Reshaping a nanobody against an AraC-type domain

The target is an AraC-type arabinose-binding/dimerisation domain-containing protein from Coprobacillaceae, possibly just one domain of it: MIQSFDLYSKNPNLNTDFPILILDVNHDYCIPKRSHFHELHWHDEIQIIYVLKGHITVSTLQQNITVHEKQAIFINSKVLHIIKDSVHGHYRTYLIPLNCLLF

The starting binder is a nanobody, numbered sequentially rather than by an antibody scheme: QVQLVESGGGLVQAGGSLRLSCAASGRISSNYLMGWFRQAPGKEREFVAAILWGGGNTYYADSVKGRFTISRDNAKNTVYLQMNSLKPEDTAVYYCAALNVLRLSSYGIEFDYWGQGTQVTVSS

Backbone model:
Amino acid sequence: MIQSFDLYSKNPNLNTDFPILILDVNHDYCIPKRSHFHELHWHDEIQIIYVLKGHITVSTLQQNITVHEKQAIFINSKVLHIIKDSVHGHYRTYLIPLNCLLF
Amino acid sequence: QVQLVESGGGLVQAGGSLRLSCAASGRISSNYLMGWFRQAPGKEREFVAAILWGGGNTYYADSVKGRFTISRDNAKNTVYLQMNSLKPEDTAVYYCAALNVLRLSSYGIEFDYWGQGTQVTVSS
Repeated sequence: MIQSFDLYSKNPNLNTDFPILILDVNHDYCIPKRSHFHELHWHDEIQIIYVLKGHITVSTLQQNITVHEKQAIFINSKVLHIIKDSVHGHYRTYLIPLNCLLF
Repeated sequence: QVQLVESGGGLVQAGGSLRLSCAASGRISSNYLMGWFRQAPGKEREFVAAILWGGGNTYYADSVKGRFTISRDNAKNTVYLQMNSLKPEDTAVYYCAALNVLRLSSYGIEFDYWGQGTQVTVSS
């Protein structure tokens, strides 16, 4: 369905007791397997990305930021972004629902 | 091919308001991101606001949040930028732009189609 295309990326863990989504992406191989993780999107969760090896580029409408090995980046809720150059990178990313931050 | 024509620019006092329009000549599909950029003399073009045509999600540069509102009218193939609480720093040529989000390049988010621009001047 193209008529209501909104780039929204739904967190599949929202209906579980542990709603944080954790992805390990190594040379574009994603564990657990997910579609569209490398495409332009937004989500309600905040996102933290830690680069284990190599580098990636995180692009938003305002910035392009290269994140190097042993560095992290924070992406705020609902920010439209894309992760690029990940074929040469190994990163772990954490998508954390805002209600997990009320503690 | 999408052709974009901006209108609604002009001279306004600080604190005032203007509404810009961007009429598209071709059909805008749901996978287009429509946006506004601006360029002041001697400065690089900067992002202002964007709206996803299909879902209506909106995005704003930090410098304009709370003051500017982007919207669309599907029937008229038109994007609007309501600019309130204008400041002299908002003085620029404002460009409408369009991006097919399914055909992104590897070099970041670069818009494919641009209008000719409309001048907005905010006097102190």

The site combines strand residues of the target, including Ser59 and Asn64, with loops bearing Ser4 to Leu7, His38 to Trp42, Leu61, and Leu80 to Asp85. It mixes greasy side chains with polar and charged ones. All structures and binding outcomes here are computed, and none is measured. Every swap is in the nanobody and is made on the working design, the best so far.

The first step is Asn31Ser + Leu33Arg in CDR1 with Leu104Phe + Tyr107Trp in CDR3. The starting nanobody has no reliable docking position, so the old residues have no assignable partners. The resulting complex is likely looser. It has no settled pose either, leaving nothing to explain the decline.

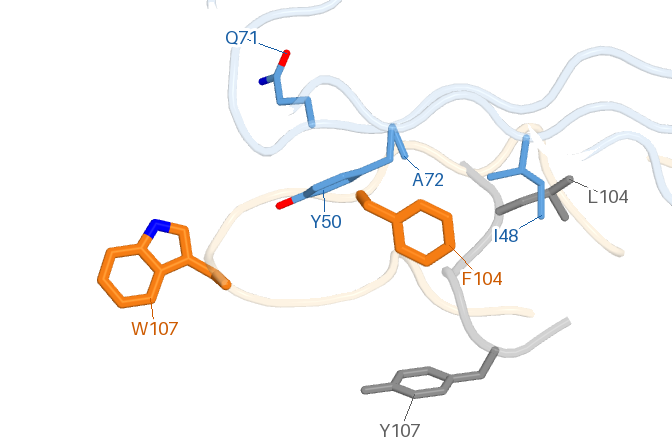
Leu104Phe + Tyr107Trp with target Ile48, Tyr50, Gln71 and Ala72, the old binder laid onto the new pose (old side chains gray, new orange, target blue). These views use one predicted model apiece and draw its polar contacts as dashes; only those that persist from model to model count as bonds in the text.

Ser106Asn enlarges a polar CDR3 residue, also without known partners. It seems not to matter for predicted binding. Docking remains uncertain, and the starting sequence stays.

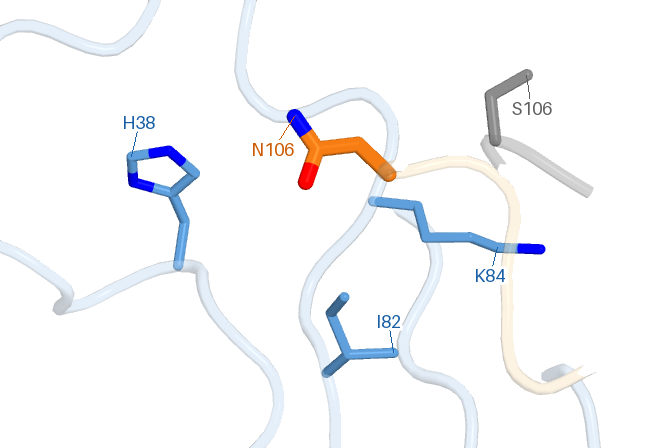
Ser106Asn with target His38, Ile82 and Lys84.

Ala50Leu adds bulk at the base of CDR2, where the alanine has no defined contact. Predicted binding is weaker. No dependable pose emerges to show why, and the swap is dropped.

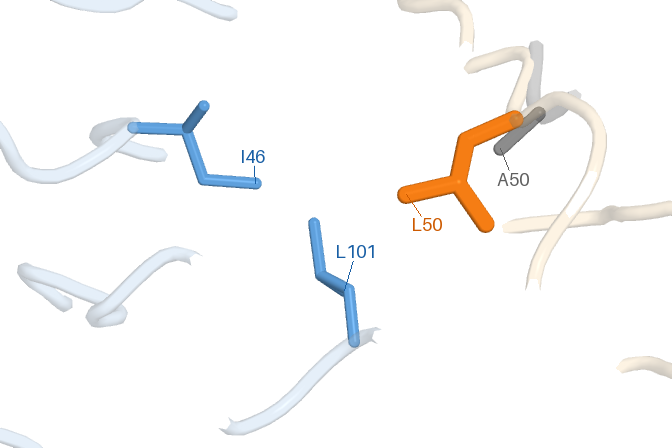
Ala50Leu with target Ile46 and Leu101, the old binder laid onto the new pose.

Leu33Tyr + Tyr107Pro puts an aromatic ring in CDR1 and a proline in CDR3, again at positions with no established partners. The complex is likely looser. Proline restricts a loop's backbone, but with docking unresolved neither swap can be singled out.

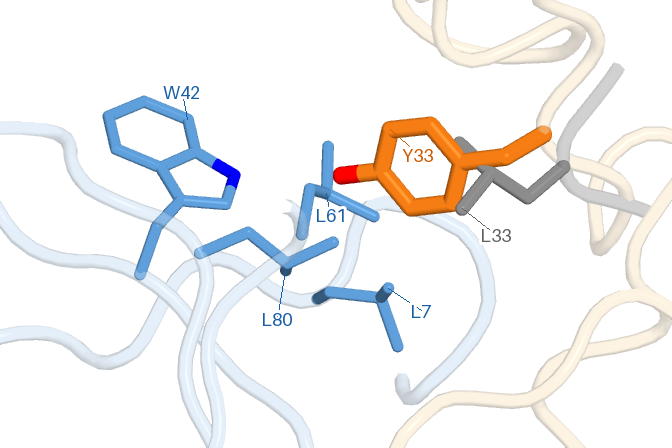
Leu33Tyr with target Leu7, Trp42, Leu61 and Leu80.

Tyr107Lys trades the same unplaced CDR3 ring for a positive charge. It seems to make little difference to predicted binding. The nanobody still finds no definite seat, so the starting sequence remains the working design.

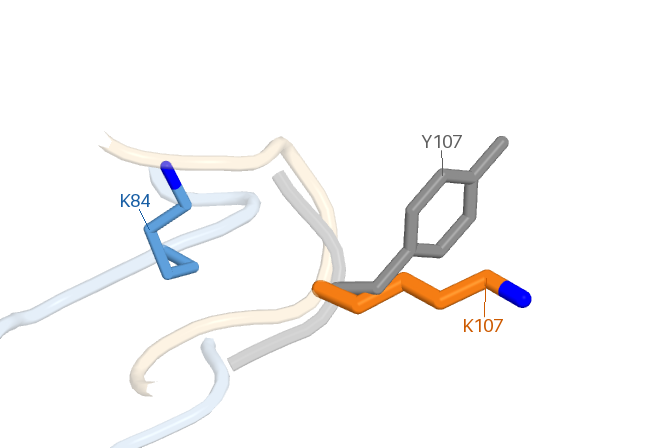
Tyr107Lys with target Lys84.

Leu52Tyr + Asn57Tyr replaces two CDR2 residues that have no assignable contacts. Predicted binding is stronger, and a credible pose appears. Tyr52 lies against target Asp6 and Leu7, and Tyr57 against target Asp6 and Trp42. Broad rings plausibly give CDR2 enough surface to settle on these loops, though the credit cannot be divided. Both swaps enter the working design.

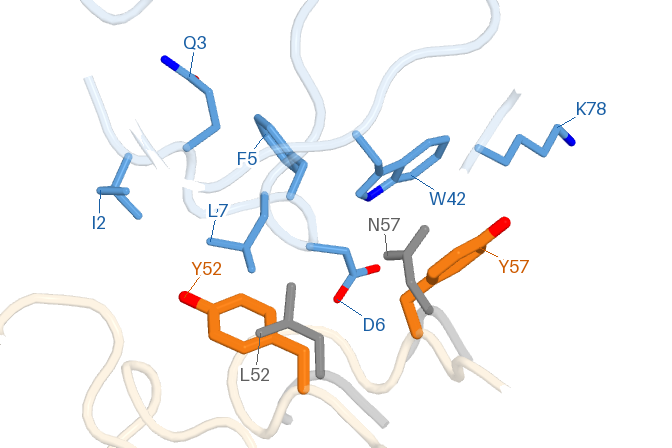
Leu52Tyr + Asn57Tyr with target Phe5, Asp6, Leu7 and Trp42.

Next comes Tyr52Thr + Gly55Leu + Tyr57Asn + Leu104Tyr. Besides the two tyrosines, this replaces Gly55, which grazes target Asp6, and Leu104, which rests on target Leu40. The complex is likely about as tight as before. Thr52 hydrogen-bonds to Asp6, and Asn57 keeps the Trp42 contact. Leu55 covers target Phe5, Asp6 and Trp42 and makes a backbone hydrogen bond to Asp6, while Tyr104 has no lasting partner. Gains and losses may cancel, suggesting that CDR2 can hold this patch in several ways. The working design is unchanged.

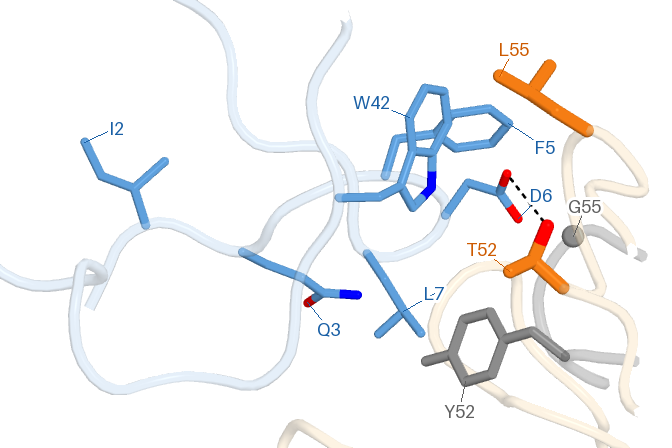
Tyr52Thr + Gly55Leu with target Phe5, Asp6, Leu7 and Trp42.

Ile109Asp changes a CDR3 residue nestled among target Leu40, Ser59, Thr60, Leu61 and Ile82. It seems to hurt predicted binding badly, and the pose becomes unreliable. The likely reason is that a carboxylate is costly to strip of water and cannot replace isoleucine's fit against these greasy side chains. Ile109 stays.

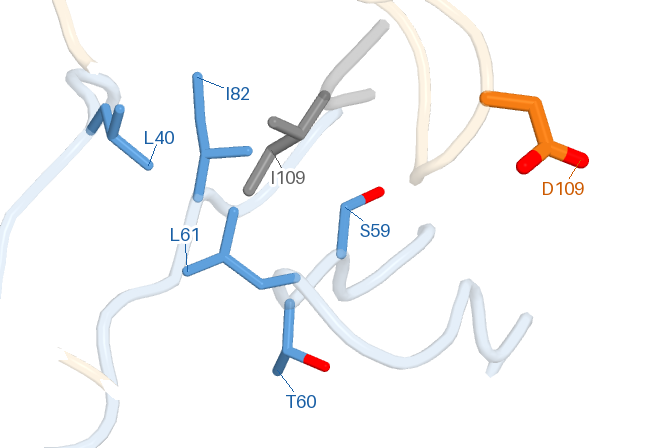
Ile109Asp with target Leu40, Ser59, Thr60, Leu61 and Ile82, the variant laid onto the earlier pose.

Leu104Phe + Gly108Trp alters the leucine on target Leu40 and a CDR3 glycine that only brushes target Ser59, Asn64 and Lys84. Predicted binding is about the same. Phe104 contacts target Ile82 instead, and Trp108 lies on Ser59 and Asn64. Binder Tyr107 gains contact with Lys84 and binder Ile109 a backbone hydrogen bond to Ser59, while binder Ser105 loses its bond to Lys84. There is apparently room for bulk here, but the pair brings no net gain and is set aside.

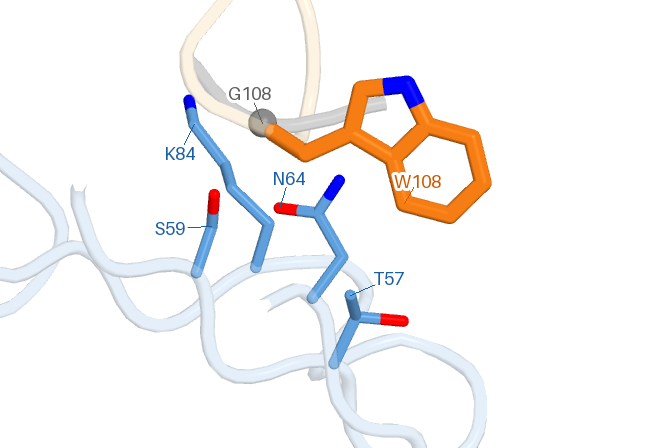
Gly108Trp with target Thr57, Ser59, Asn64 and Lys84.

Glu110Arg reverses the charge of a CDR3 residue with no persistent target contact. The complex is likely much looser, and its pose is no longer trustworthy. The contacts do not explain this. The glutamate may support the loop's shape or the overall charge balance, and it is retained.

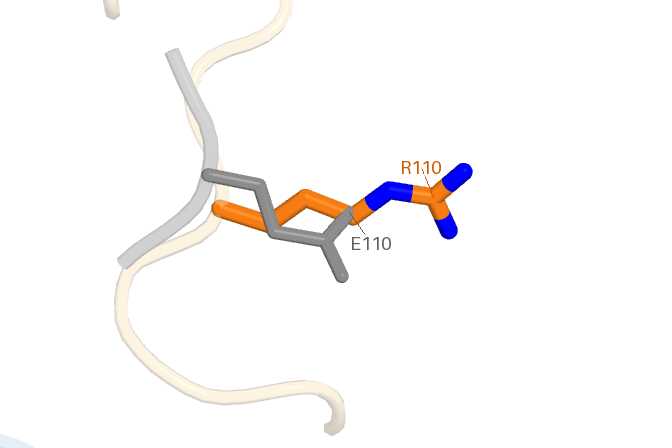
Glu110Arg, with no target residue close enough to draw.

Gly108Gln puts a flexible amide where the glycine skims target Ser59, Asn64 and Lys84. It seems to harm predicted binding severely, leaving no well-defined pose. Size alone is an unlikely cause, since tryptophan was accommodated. Perhaps the amide loses water without finding suitable hydrogen-bond partners, even among these polar neighbours. The swap is rejected.

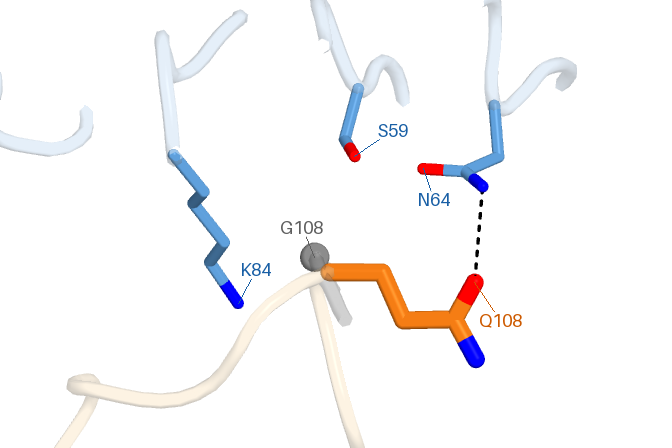
Gly108Gln with target Ser59, Asn64 and Lys84.

Gly54Ser + Tyr57Val + Tyr107Gln + Ile109Asn spans CDR2 and CDR3. Gly54 just reaches target Ser4, Tyr57 rests on Asp6 and Trp42, Tyr107 grazes Ser59 and Asn64, and Ile109 fills the patch between Leu40, Leu61 and Ile82. Predicted binding is far weaker, and docking becomes uncertain. A polar residue at 109 is the natural suspect after the aspartate result, but the other swaps may contribute. None is kept.

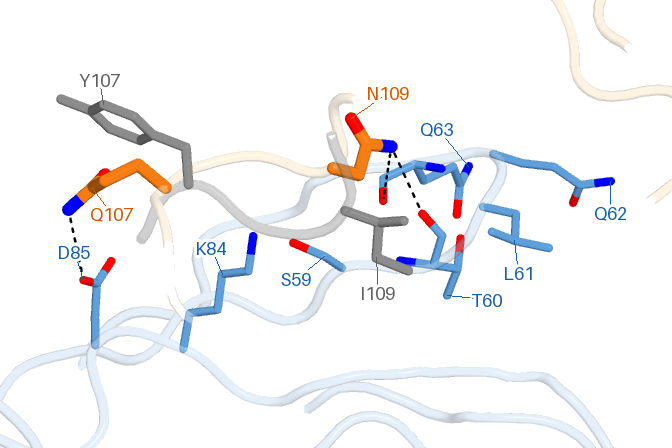
Tyr107Gln + Ile109Asn with target Ser59, Thr60, Leu61 and Lys84.

Leu33Phe + Gly108Gln combines a change to the CDR1 leucine, in slight contact with target Leu61 and Leu80, with one to the glycine beside target Ser59, Asn64 and Lys84. The complex is likely much looser, with no reliable pose, and the pair is dropped. Gln108 did similar damage alone, so this says little about Phe33.

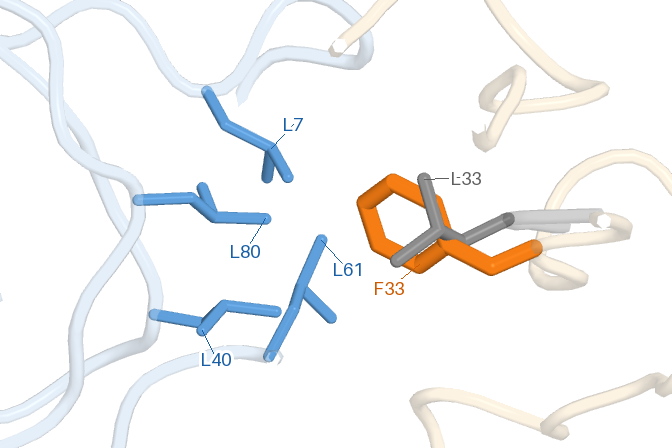
Leu33Phe with target Leu7, Leu40, Leu61 and Leu80.

Tyr52Phe + Tyr57Arg + Leu102Tyr + Ser105Met revisits the tyrosines on target Asp6, Leu7 and Trp42. In CDR3, Leu102 has no stable partner, and Ser105 makes a backbone hydrogen bond to target Lys84. The set seems not to matter for predicted binding. Phe52 keeps the Asp6 and Leu7 contacts, suggesting that the hydroxyl is dispensable. Arg57 lies on Trp42 and hydrogen-bonds to the backbone of target Lys78. Tyr102 grazes target Ser4, Met105 holds nothing, and binder Val101 leaves target Leu40. These exchanges may balance, and the working design stands.

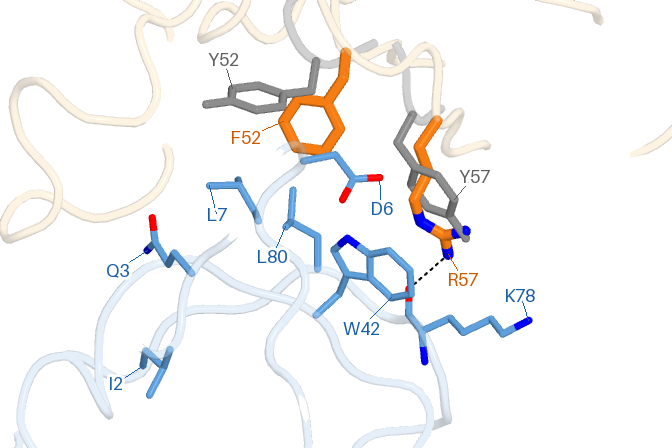
Tyr52Phe + Tyr57Arg with target Asp6, Leu7, Trp42 and Lys78.

Gly108Ile places a branched hydrocarbon at the glycine that lightly meets target Ser59, Asn64 and Lys84. Predicted binding is far stronger, and the swap joins the working design. Ile108 packs against all of these residues. Binder Tyr107 gains Lys84, Ile109 gains its backbone bond to Ser59, and Ser105 loses its bond to Lys84. Those side effects also accompanied tryptophan, so the advantage probably lies in isoleucine itself. It reaches Lys84 as tryptophan did not, has no polar group to satisfy as glutamine does, and may stiffen the loop.

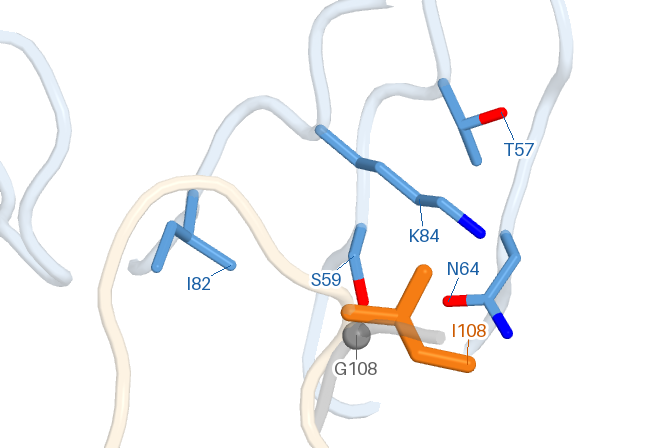
Gly108Ile with target Ser59, Asn64, Ile82 and Lys84.

Asn31Thr + Leu33Phe + Gly55Ser + Ser106Gly involves all three CDRs. Asn31 has no regular partner, and Leu33 skims target Leu40, Leu61 and Leu80. Gly55 makes a backbone hydrogen bond to target Asp6, and Ser106 pairs backbone to backbone with target His38. The complex is likely tighter, and the set is carried forward. Thr31 remains free, while Phe33 packs on target Leu7 and Leu80. Ser55 lies against target Phe5 and Asp6 and pairs with the Phe5 backbone. Gly106 keeps the His38 bond and adds one to the backbone of target Asp85, although binder Tyr107 lets go of Lys84. Fuller packing and backbone pairing plausibly explain the gain, but no swap is isolated.

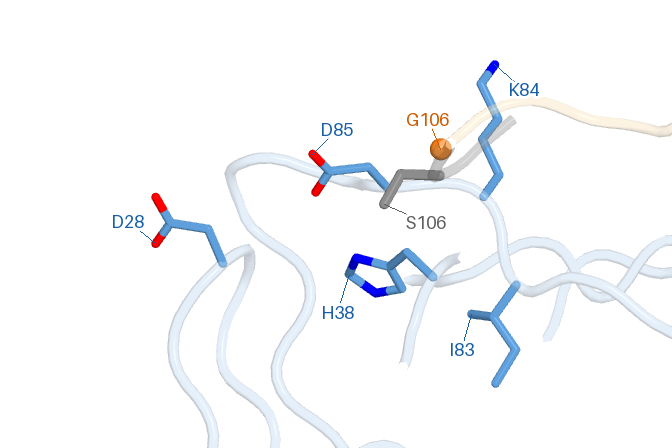
Ser106Gly with target His38, Lys84 and Asp85.

This is the best design of the run, with a confidently modelled interface and far stronger predicted binding than the start: QVQLVESGGGLVQAGGSLRLSCAASGRISSTYFMGWFRQAPGKEREFVAAIYWGSGYTYYADSVKGRFTISRDNAKNTVYLQMNSLKPEDTAVYYCAALNVLRLSGYIIEFDYWGQGTQVTVSS

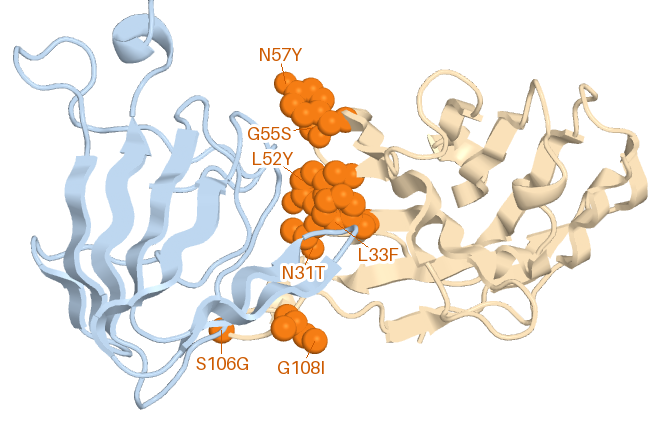
The whole final complex, target pale blue and binder pale orange, with side chains changed from the start as orange spheres.

The predictions favor a nonpolar CDR3 anchor, with Ile109 among target Leu40, Leu61 and Ile82, and a compact, branched Ile108 across target Ser59, Asn64 and Lys84. These positions have the clearest evidence from single swaps. Around them, binder Val101 and Leu104 cover target Leu40, while binder Phe47, Tyr59 and Phe111 gather on target Leu61.

On evidence from combined swaps, they also favor aromatic rings at binder 33 and 52 beside target Leu7, and small residues at binder 55 and 106 that pair with the target's backbone. Position 57 looks more permissive, since asparagine and arginine were tolerated in combinations and its tyrosine is not among the final contacts. The changes to avoid are a charged or probably any polar residue at binder 109, glutamine at 108, and arginine in place of Glu110, even though that glutamate has no steady hold on the target.